Side-chain swaps in a minibinder against a calcineurin-like phosphoesterase

The target is a calcineurin-like phosphoesterase domain-containing protein from Bacteroidota, possibly a single domain of it.

Target sequence: MENVLSDASPNIKWKLVVGHHPMYTGGSRTEGYDTKAIRNSLKPLLDKYKVDAYINGHEHSLQHIKPAGVTHHFISGAASERTAVKLIPDARMVASTYGFMLFSVTANHMLVQTIDYNGQIIYSSNIAK

Starting 63-residue binder: QILRGDIEKLYVAVDKDLDDEEYRKLVEKYAKEYGVPKENVVFIYPDMSTFSVFLIESDSSSQ

All structures and effects on binding described here are computed, and none has been tested experimentally.

Candidate 1 carries Y34N, M48N, F51Y and S52I, and its predicted affinity falls below that of the starting design, the current lead. In the binder's helix, Tyr34 lies against target Leu102 and hydrogen-bonds to target Gln113, whereas the shorter Asn keeps neither contact. The swaps at loop positions 51 and 52 preserve their contacts, making the lost tyrosine a plausible cause.

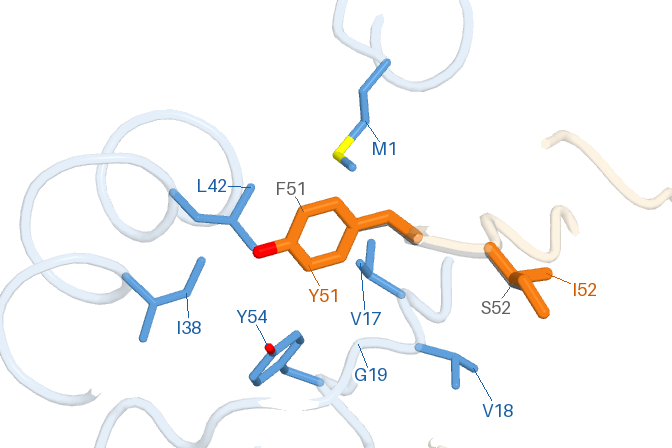
F51Y and S52I near target Met1, Val18, Gly19, Ile38 and Leu42, with old side chains gray, new ones orange and target residues blue. Here and below, any dashes link polar atoms that lie close in one sampled model; a bond that most other predictions lack is treated as absent in the text.

Candidate 2 combines A13S, V14L, S52T and E57D, and the predicted effect on binding is strongly unfavorable. In the binder's first strand, Ser13 keeps alanine's backbone hydrogen bonds but leaves target Phe103, while Leu14 reaches target Ala79 as well as Phe100. The shorter Asp57 draws back from target Asn11 and Ile12. These modest changes do not readily explain so large a drop.

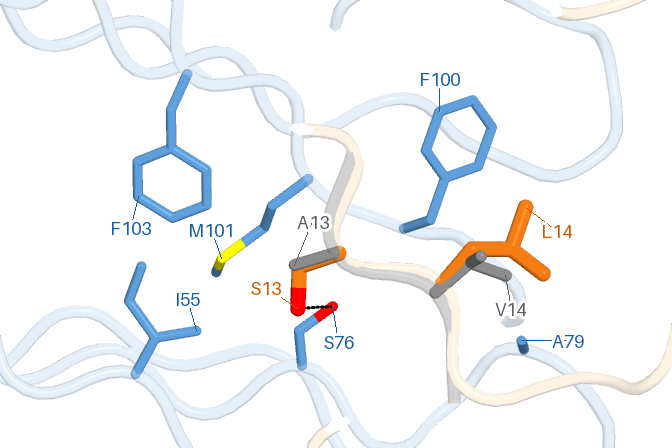
A13S and V14L beside target Ser76, Ala79, Phe100, Met101 and Phe103.

Under A13K, D15H and S58D, candidate 3 is expected to bind far worse. Binder Lys13 gives up target Phe103 for Ile55 and Ser76, and His15, in the following loop, moves from target Gly77 to Ala79. Asp58 keeps serine's contacts. A long, charged side chain may be costly in the largely nonpolar site that alanine occupies.

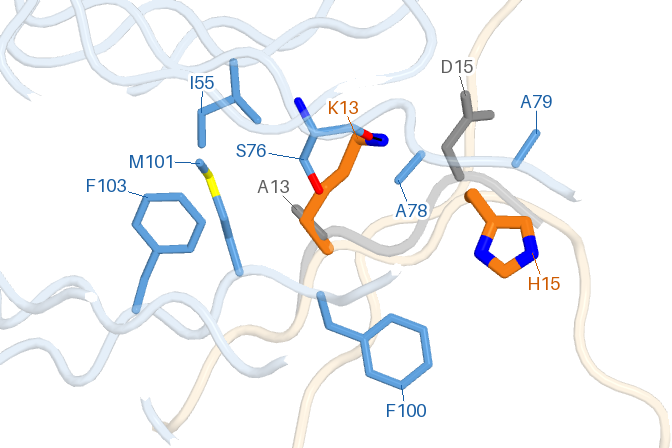
A13K and D15H with target Ile55, Ser76, Ala79 and Phe103.

The P46Q, D47N, V53I and F54Y form, candidate 4, is predicted to grip the target about as tightly as the current lead, which stays. The binder's Gln46 loop gains hydrogen bonds to target His20 and Ser76, and the conservative swaps at 53 and 54 keep their partners. Weaker packing by the binder's helix on target Phe100 and Leu102 may offset the gains.

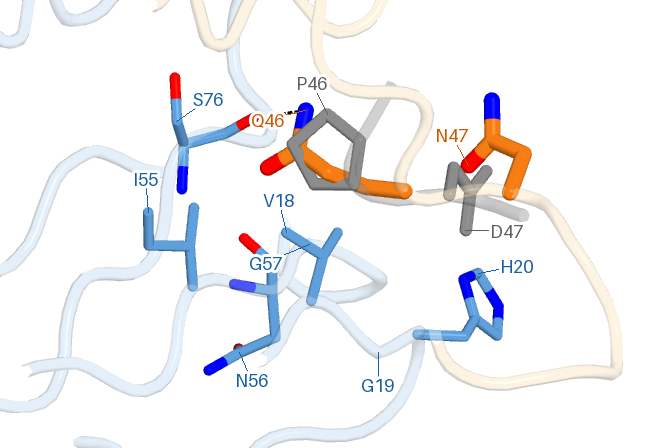
P46Q and D47N near target His20, Asn56 and Ser76.

Candidate 5 carries E8R, A13D, L55N and I56V, and its predicted affinity drops sharply. No reliable bound arrangement emerges, so new contacts cannot be read. In the current lead, Leu55 of the third strand rests on target Val4, Ile12 and Lys15, and Ile56 on target Trp14, Leu16 and Val105. Making positions 13 and 55 polar while trimming 56 probably removes too much hydrophobic surface.

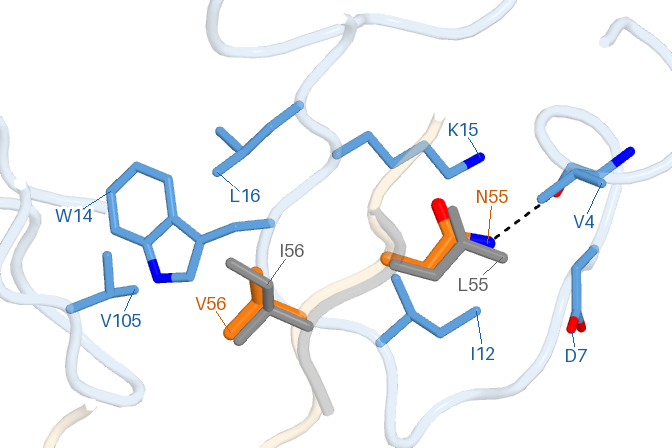
I56V and L55N with target Val4, Ile12, Trp14, Leu16 and Val105.

For candidate 6, with F51S, F54V, I56Y and S58H, the computed verdict is neutral, and the current lead stays. The binder shifts, with Ser51 only grazing the target patch of Met1, Gly19 and Leu42, and Val54 losing target Val18. Tyr56 still covers target Trp14 and Val105, and His58 adds target Ala107. The third strand keeps its backbone pairing, which may be why it tolerates these side chains.

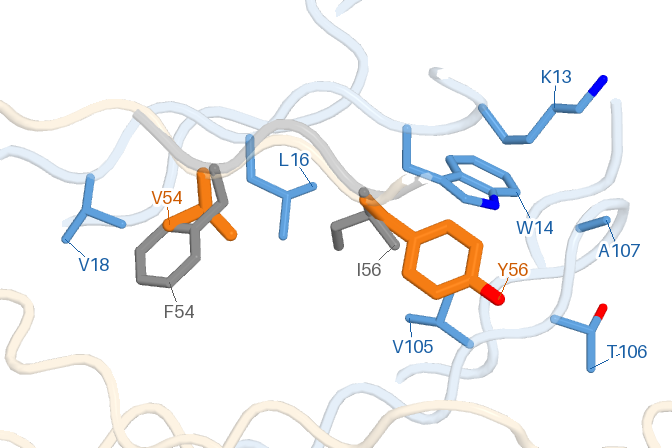
I56Y and F54V beside target Lys13, Trp14, Leu16, Val18 and Val105.

Under E8N, Y11E, P46F and I56A, candidate 7 is predicted to bind far worse, and its placement on the target is uncertain. Binder Tyr11 and Ile56 both cover target Val105 in the current lead. Replacing them with a charge and a methyl group plausibly leaves that nonpolar surface bare.

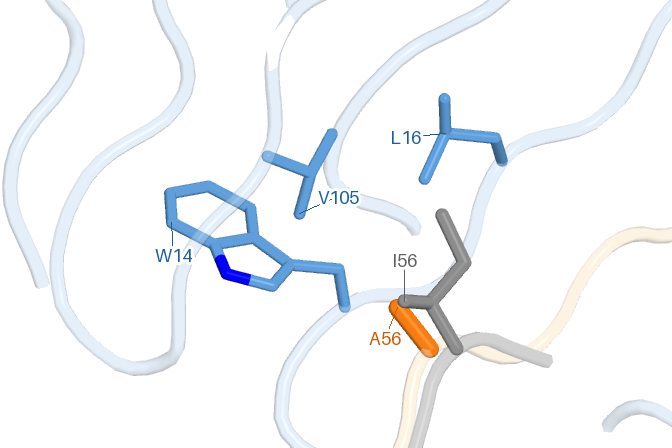
I56A with target Trp14, Leu16 and Val105.

The I7Y, E8D, D47E and F54G form, candidate 8, is modeled to hold the target much less tightly. The binder docks differently, with Asp8 pairing with target Val18 instead of Val105, and Gly54 leaving target Leu16. Aspartate and glycine both form strands poorly, which could undermine the original pairing.

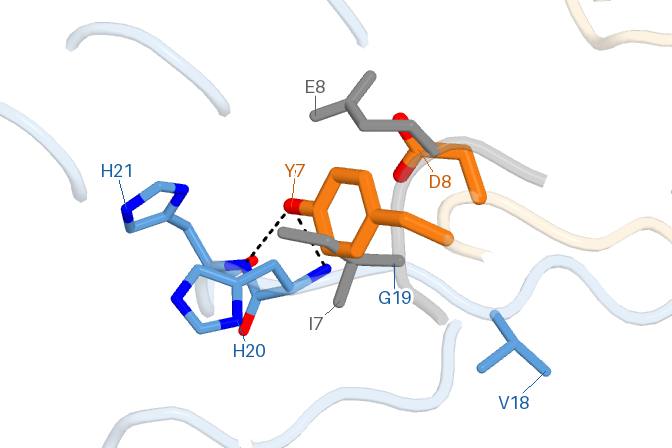
I7Y and E8D near target Val18, Gly19 and His20, with the old binder laid onto the new pose.

Candidate 9 carries V14D, D15V, D47G and V53I, and its predicted affinity is far lower. Binder Asp14 loses valine's contact with target Phe100, Val15 loses target Gly77, and neighboring Ala13 no longer hydrogen-bonds to target Ser76. Ile53 also lets go of target Leu5, although candidate 4 tolerates that swap. A carboxylate facing an aromatic ring is a likely liability.

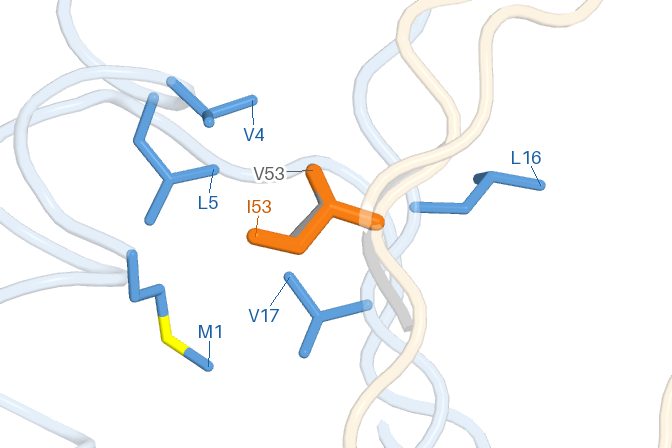
V53I beside target Met1, Val4 and Leu5.

Candidate 10 combines V12I, Y34Q, P46K and F51W, and the predicted effect is unfavorable. Binder Ile12 still covers target Phe100 and Leu102, but Gln34 and Lys46 find no lasting partner, and the bulky Trp51 retains only target Met1. As in candidate 1, an amide fails to reproduce the contacts of Tyr34.

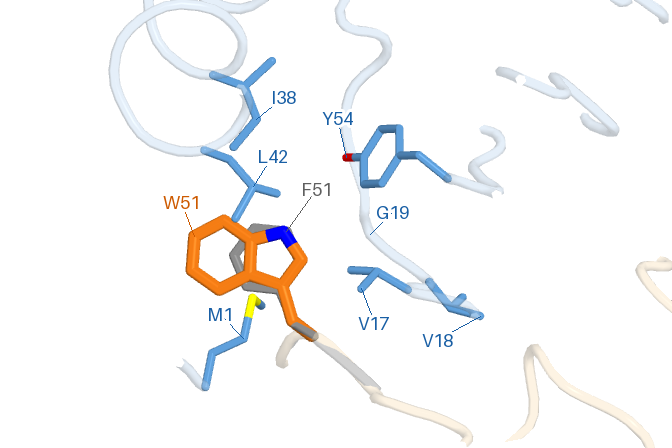
F51W with target Met1, Gly19, Ile38 and Leu42.

Under E8L, D17S and Y23V, candidate 11 is predicted to bind better, and it becomes the current lead. Binder Leu8 keeps the backbone bond to target Val105 and adds packing on target Thr106, while Tyr11 gains target Leu16 and Phe103. Positions 17 and 23 have no stable contact before or after. Leucine may suit this strand edge better than a charged residue, though its effect is not isolated.

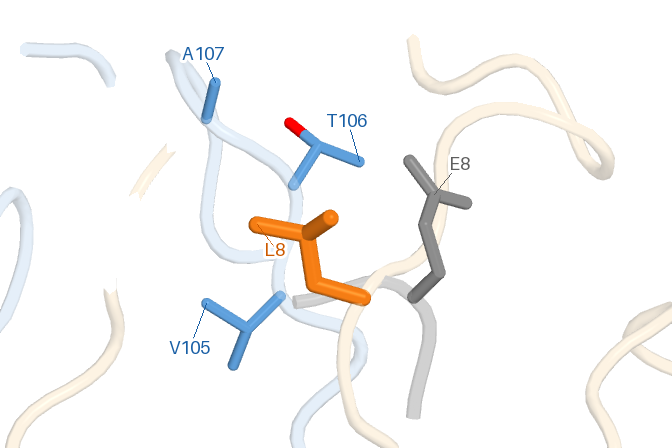
E8L beside target Val105, Thr106 and Ala107.

The D15T, K16W, T50I and S58Y form, candidate 12, is expected to bind about as tightly as the current lead and is not kept. Binder Tyr58 spreads onto target Val105, Thr106 and Ala107, and Thr15 moves its hydrogen bond from target Ala79 to Ala78. Trp16 and Ile50 contribute little contact. Packing lost on target Leu102 and Phe103 may cancel the additions.

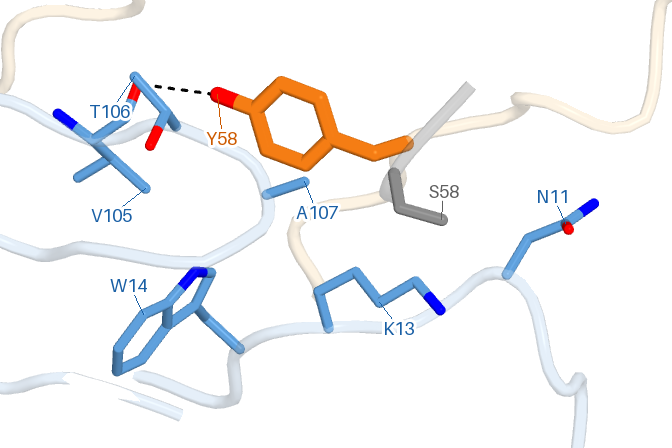
S58Y with target Asn11, Lys13, Val105, Thr106 and Ala107.

Candidate 13 carries Y11N, D15N, P46S and S58Y, and its predicted affinity falls steeply. The binder shifts, and Asn11 loses tyrosine's packing on target Leu16, Phe103 and Val105, along with the backbone bond to Phe103. Binder Asn15 and Ser46 also leave their former partners. Tyr58 makes much the same contacts as in candidate 12, so the missing ring at position 11 is a likelier cause.

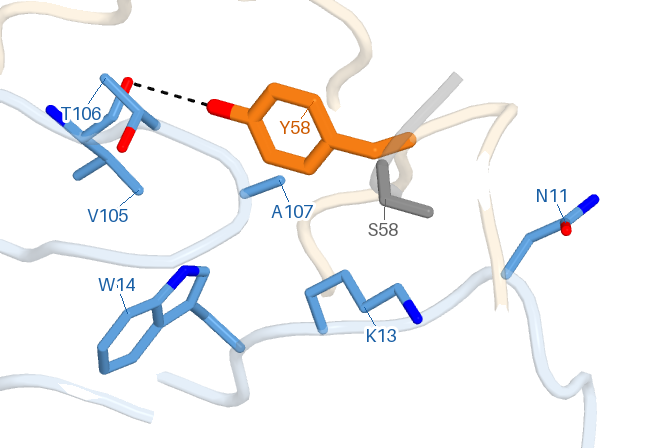
S58Y near target Lys13, Trp14, Val105, Thr106 and Ala107.

For candidate 14, with I7V, E22K, F54Y and S58V, the computed verdict is favorable, and it takes over as the current lead. In the binder's helix, Lys22 lies along target Tyr117 and hydrogen-bonds to target Asn118, where glutamate made no lasting contact. Val58 adds target Ala107, while Val7 and Tyr54 keep their partners. Lysine's reach and valine's preference for strands may both help.

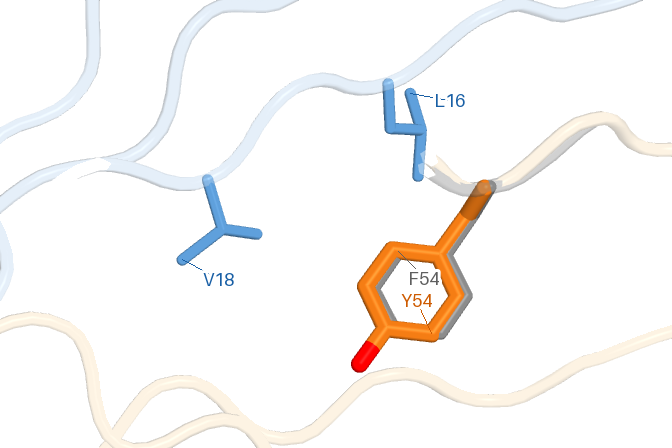
F54Y beside target Leu16 and Val18.

Under L10F, V14W, D20V and S52N, candidate 15 is predicted to bind worse. Binder Phe10 and Asn52 preserve the existing contacts, but Trp14 only brushes target Phe100, and Val20 loses aspartate's hydrogen bond and packing with target Tyr117. The indole may be too large for valine's site, and the lost polar bond could add to the cost.

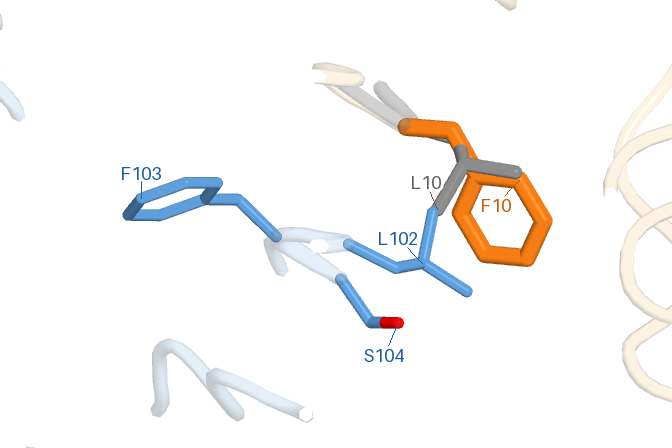
L10F with target Leu102, Phe103 and Ser104.

The F43Y, S49V, V53P and S60G form, candidate 16, is predicted to grip the target more tightly and becomes the current lead. Binder Val49 settles onto target Gly19 and His20, and Pro53 moves from the target's N-terminus to Gly19 and Leu42, which binder Phe51 had covered. The third strand slides by two residues, pairing Tyr54 with target Val18, Ile56 with target Leu16 and Gly60 with target Asn11. Proline lacks a backbone NH and may encourage this new register. Tyr43 stays off the interface.

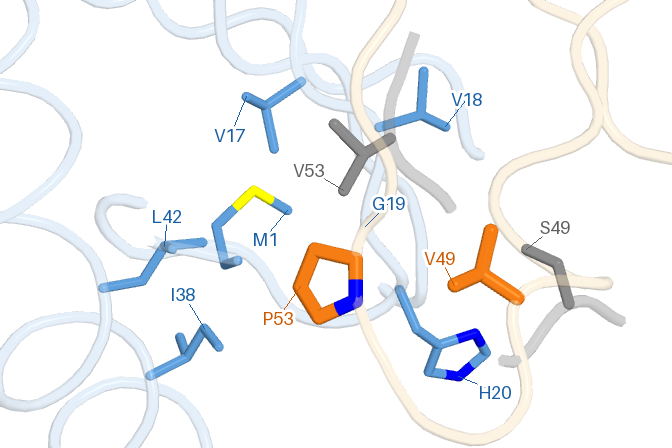
V53P and S49V near target Met1, Gly19, His20 and Leu42, with the old binder laid onto the new pose.

Candidate 17 carries D15F, L18S and V23E, and its predicted affinity is much lower. Binder Ser18 loses leucine's packing on target Ala78, Ala79 and Tyr98. Phe15 stays on target Ala79, while Glu23 puts a charge against target Phe100 and Tyr117. Both the lost leucine and the added charge seem ill suited to this nonpolar surface.

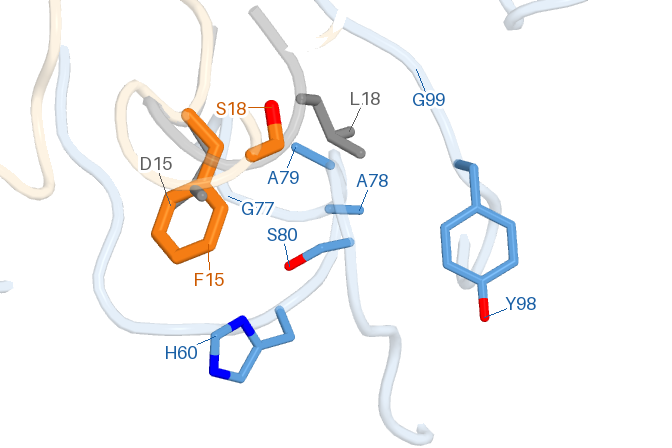
D15F and L18S beside target Ala78, Ala79, Ser80 and Tyr98.

Candidate 18 combines L10V, V14E, L18V and K22E, and the predicted effect is strongly unfavorable. The binder's first strand slips, with Val10 pairing with target Phe103 and Glu14 abandoning target Phe100 for hydrogen bonds around Ser80. Binder Val18 loses target Tyr98, and Glu22 loses target Tyr117. The new polar bonds apparently do not repay the lost packing.

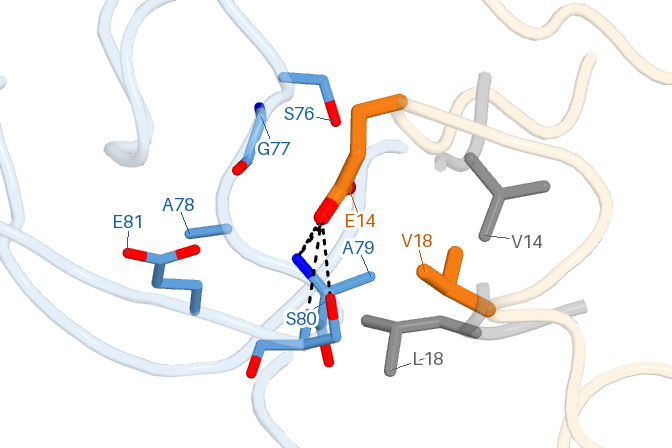
V14E and L18V near target Ser76, Ala79 and Ser80, with the old binder laid onto the new pose.

The best design overall is candidate 16, which is predicted to bind far better than the start through a confidently modeled interface. It accumulates E8L, D17S and Y23V, then I7V, E22K, F54Y and S58V, then F43Y, S49V, V53P and S60G.

Final sequence: QILRGDVLKLYVAVDKSLDDEKVRKLVEKYAKEYGVPKENVVYIYPDMVTFSPYLIEVDGSSQ

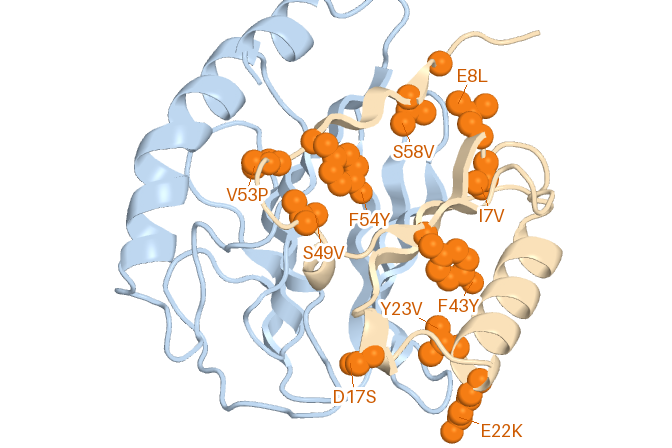
The final complex, with the target pale blue, the binder pale orange and side chains that differ from the start shown as orange spheres.

The predictions favor a binder that pairs one strand with target Met101 to Val105 and another with target Asn11 to Val18, and covers the adjoining nonpolar surface. Because swaps come in groups, the preferences at single positions are inferences. The binder's first strand does best with Leu8, aromatic Tyr11, small Ala13 and compact, hydrophobic Val14. Binder Leu18 and Val23 cover the surface around target Tyr98 and Phe100, Asp20 and Lys22 hydrogen-bond to target Tyr117, and Tyr34 reaches target Gln113. The third strand is more permissive, with the best model placing Val49 and Pro53 ahead of Tyr54, Leu55, Ile56 and Val58. The predictions disfavor small polar or charged replacements at binder positions 11, 13 and 14, extra bulk at 14, shorter side chains at 18 and 34, and swaps that trade hydrophobic packing or strand pairing for scattered hydrogen bonds.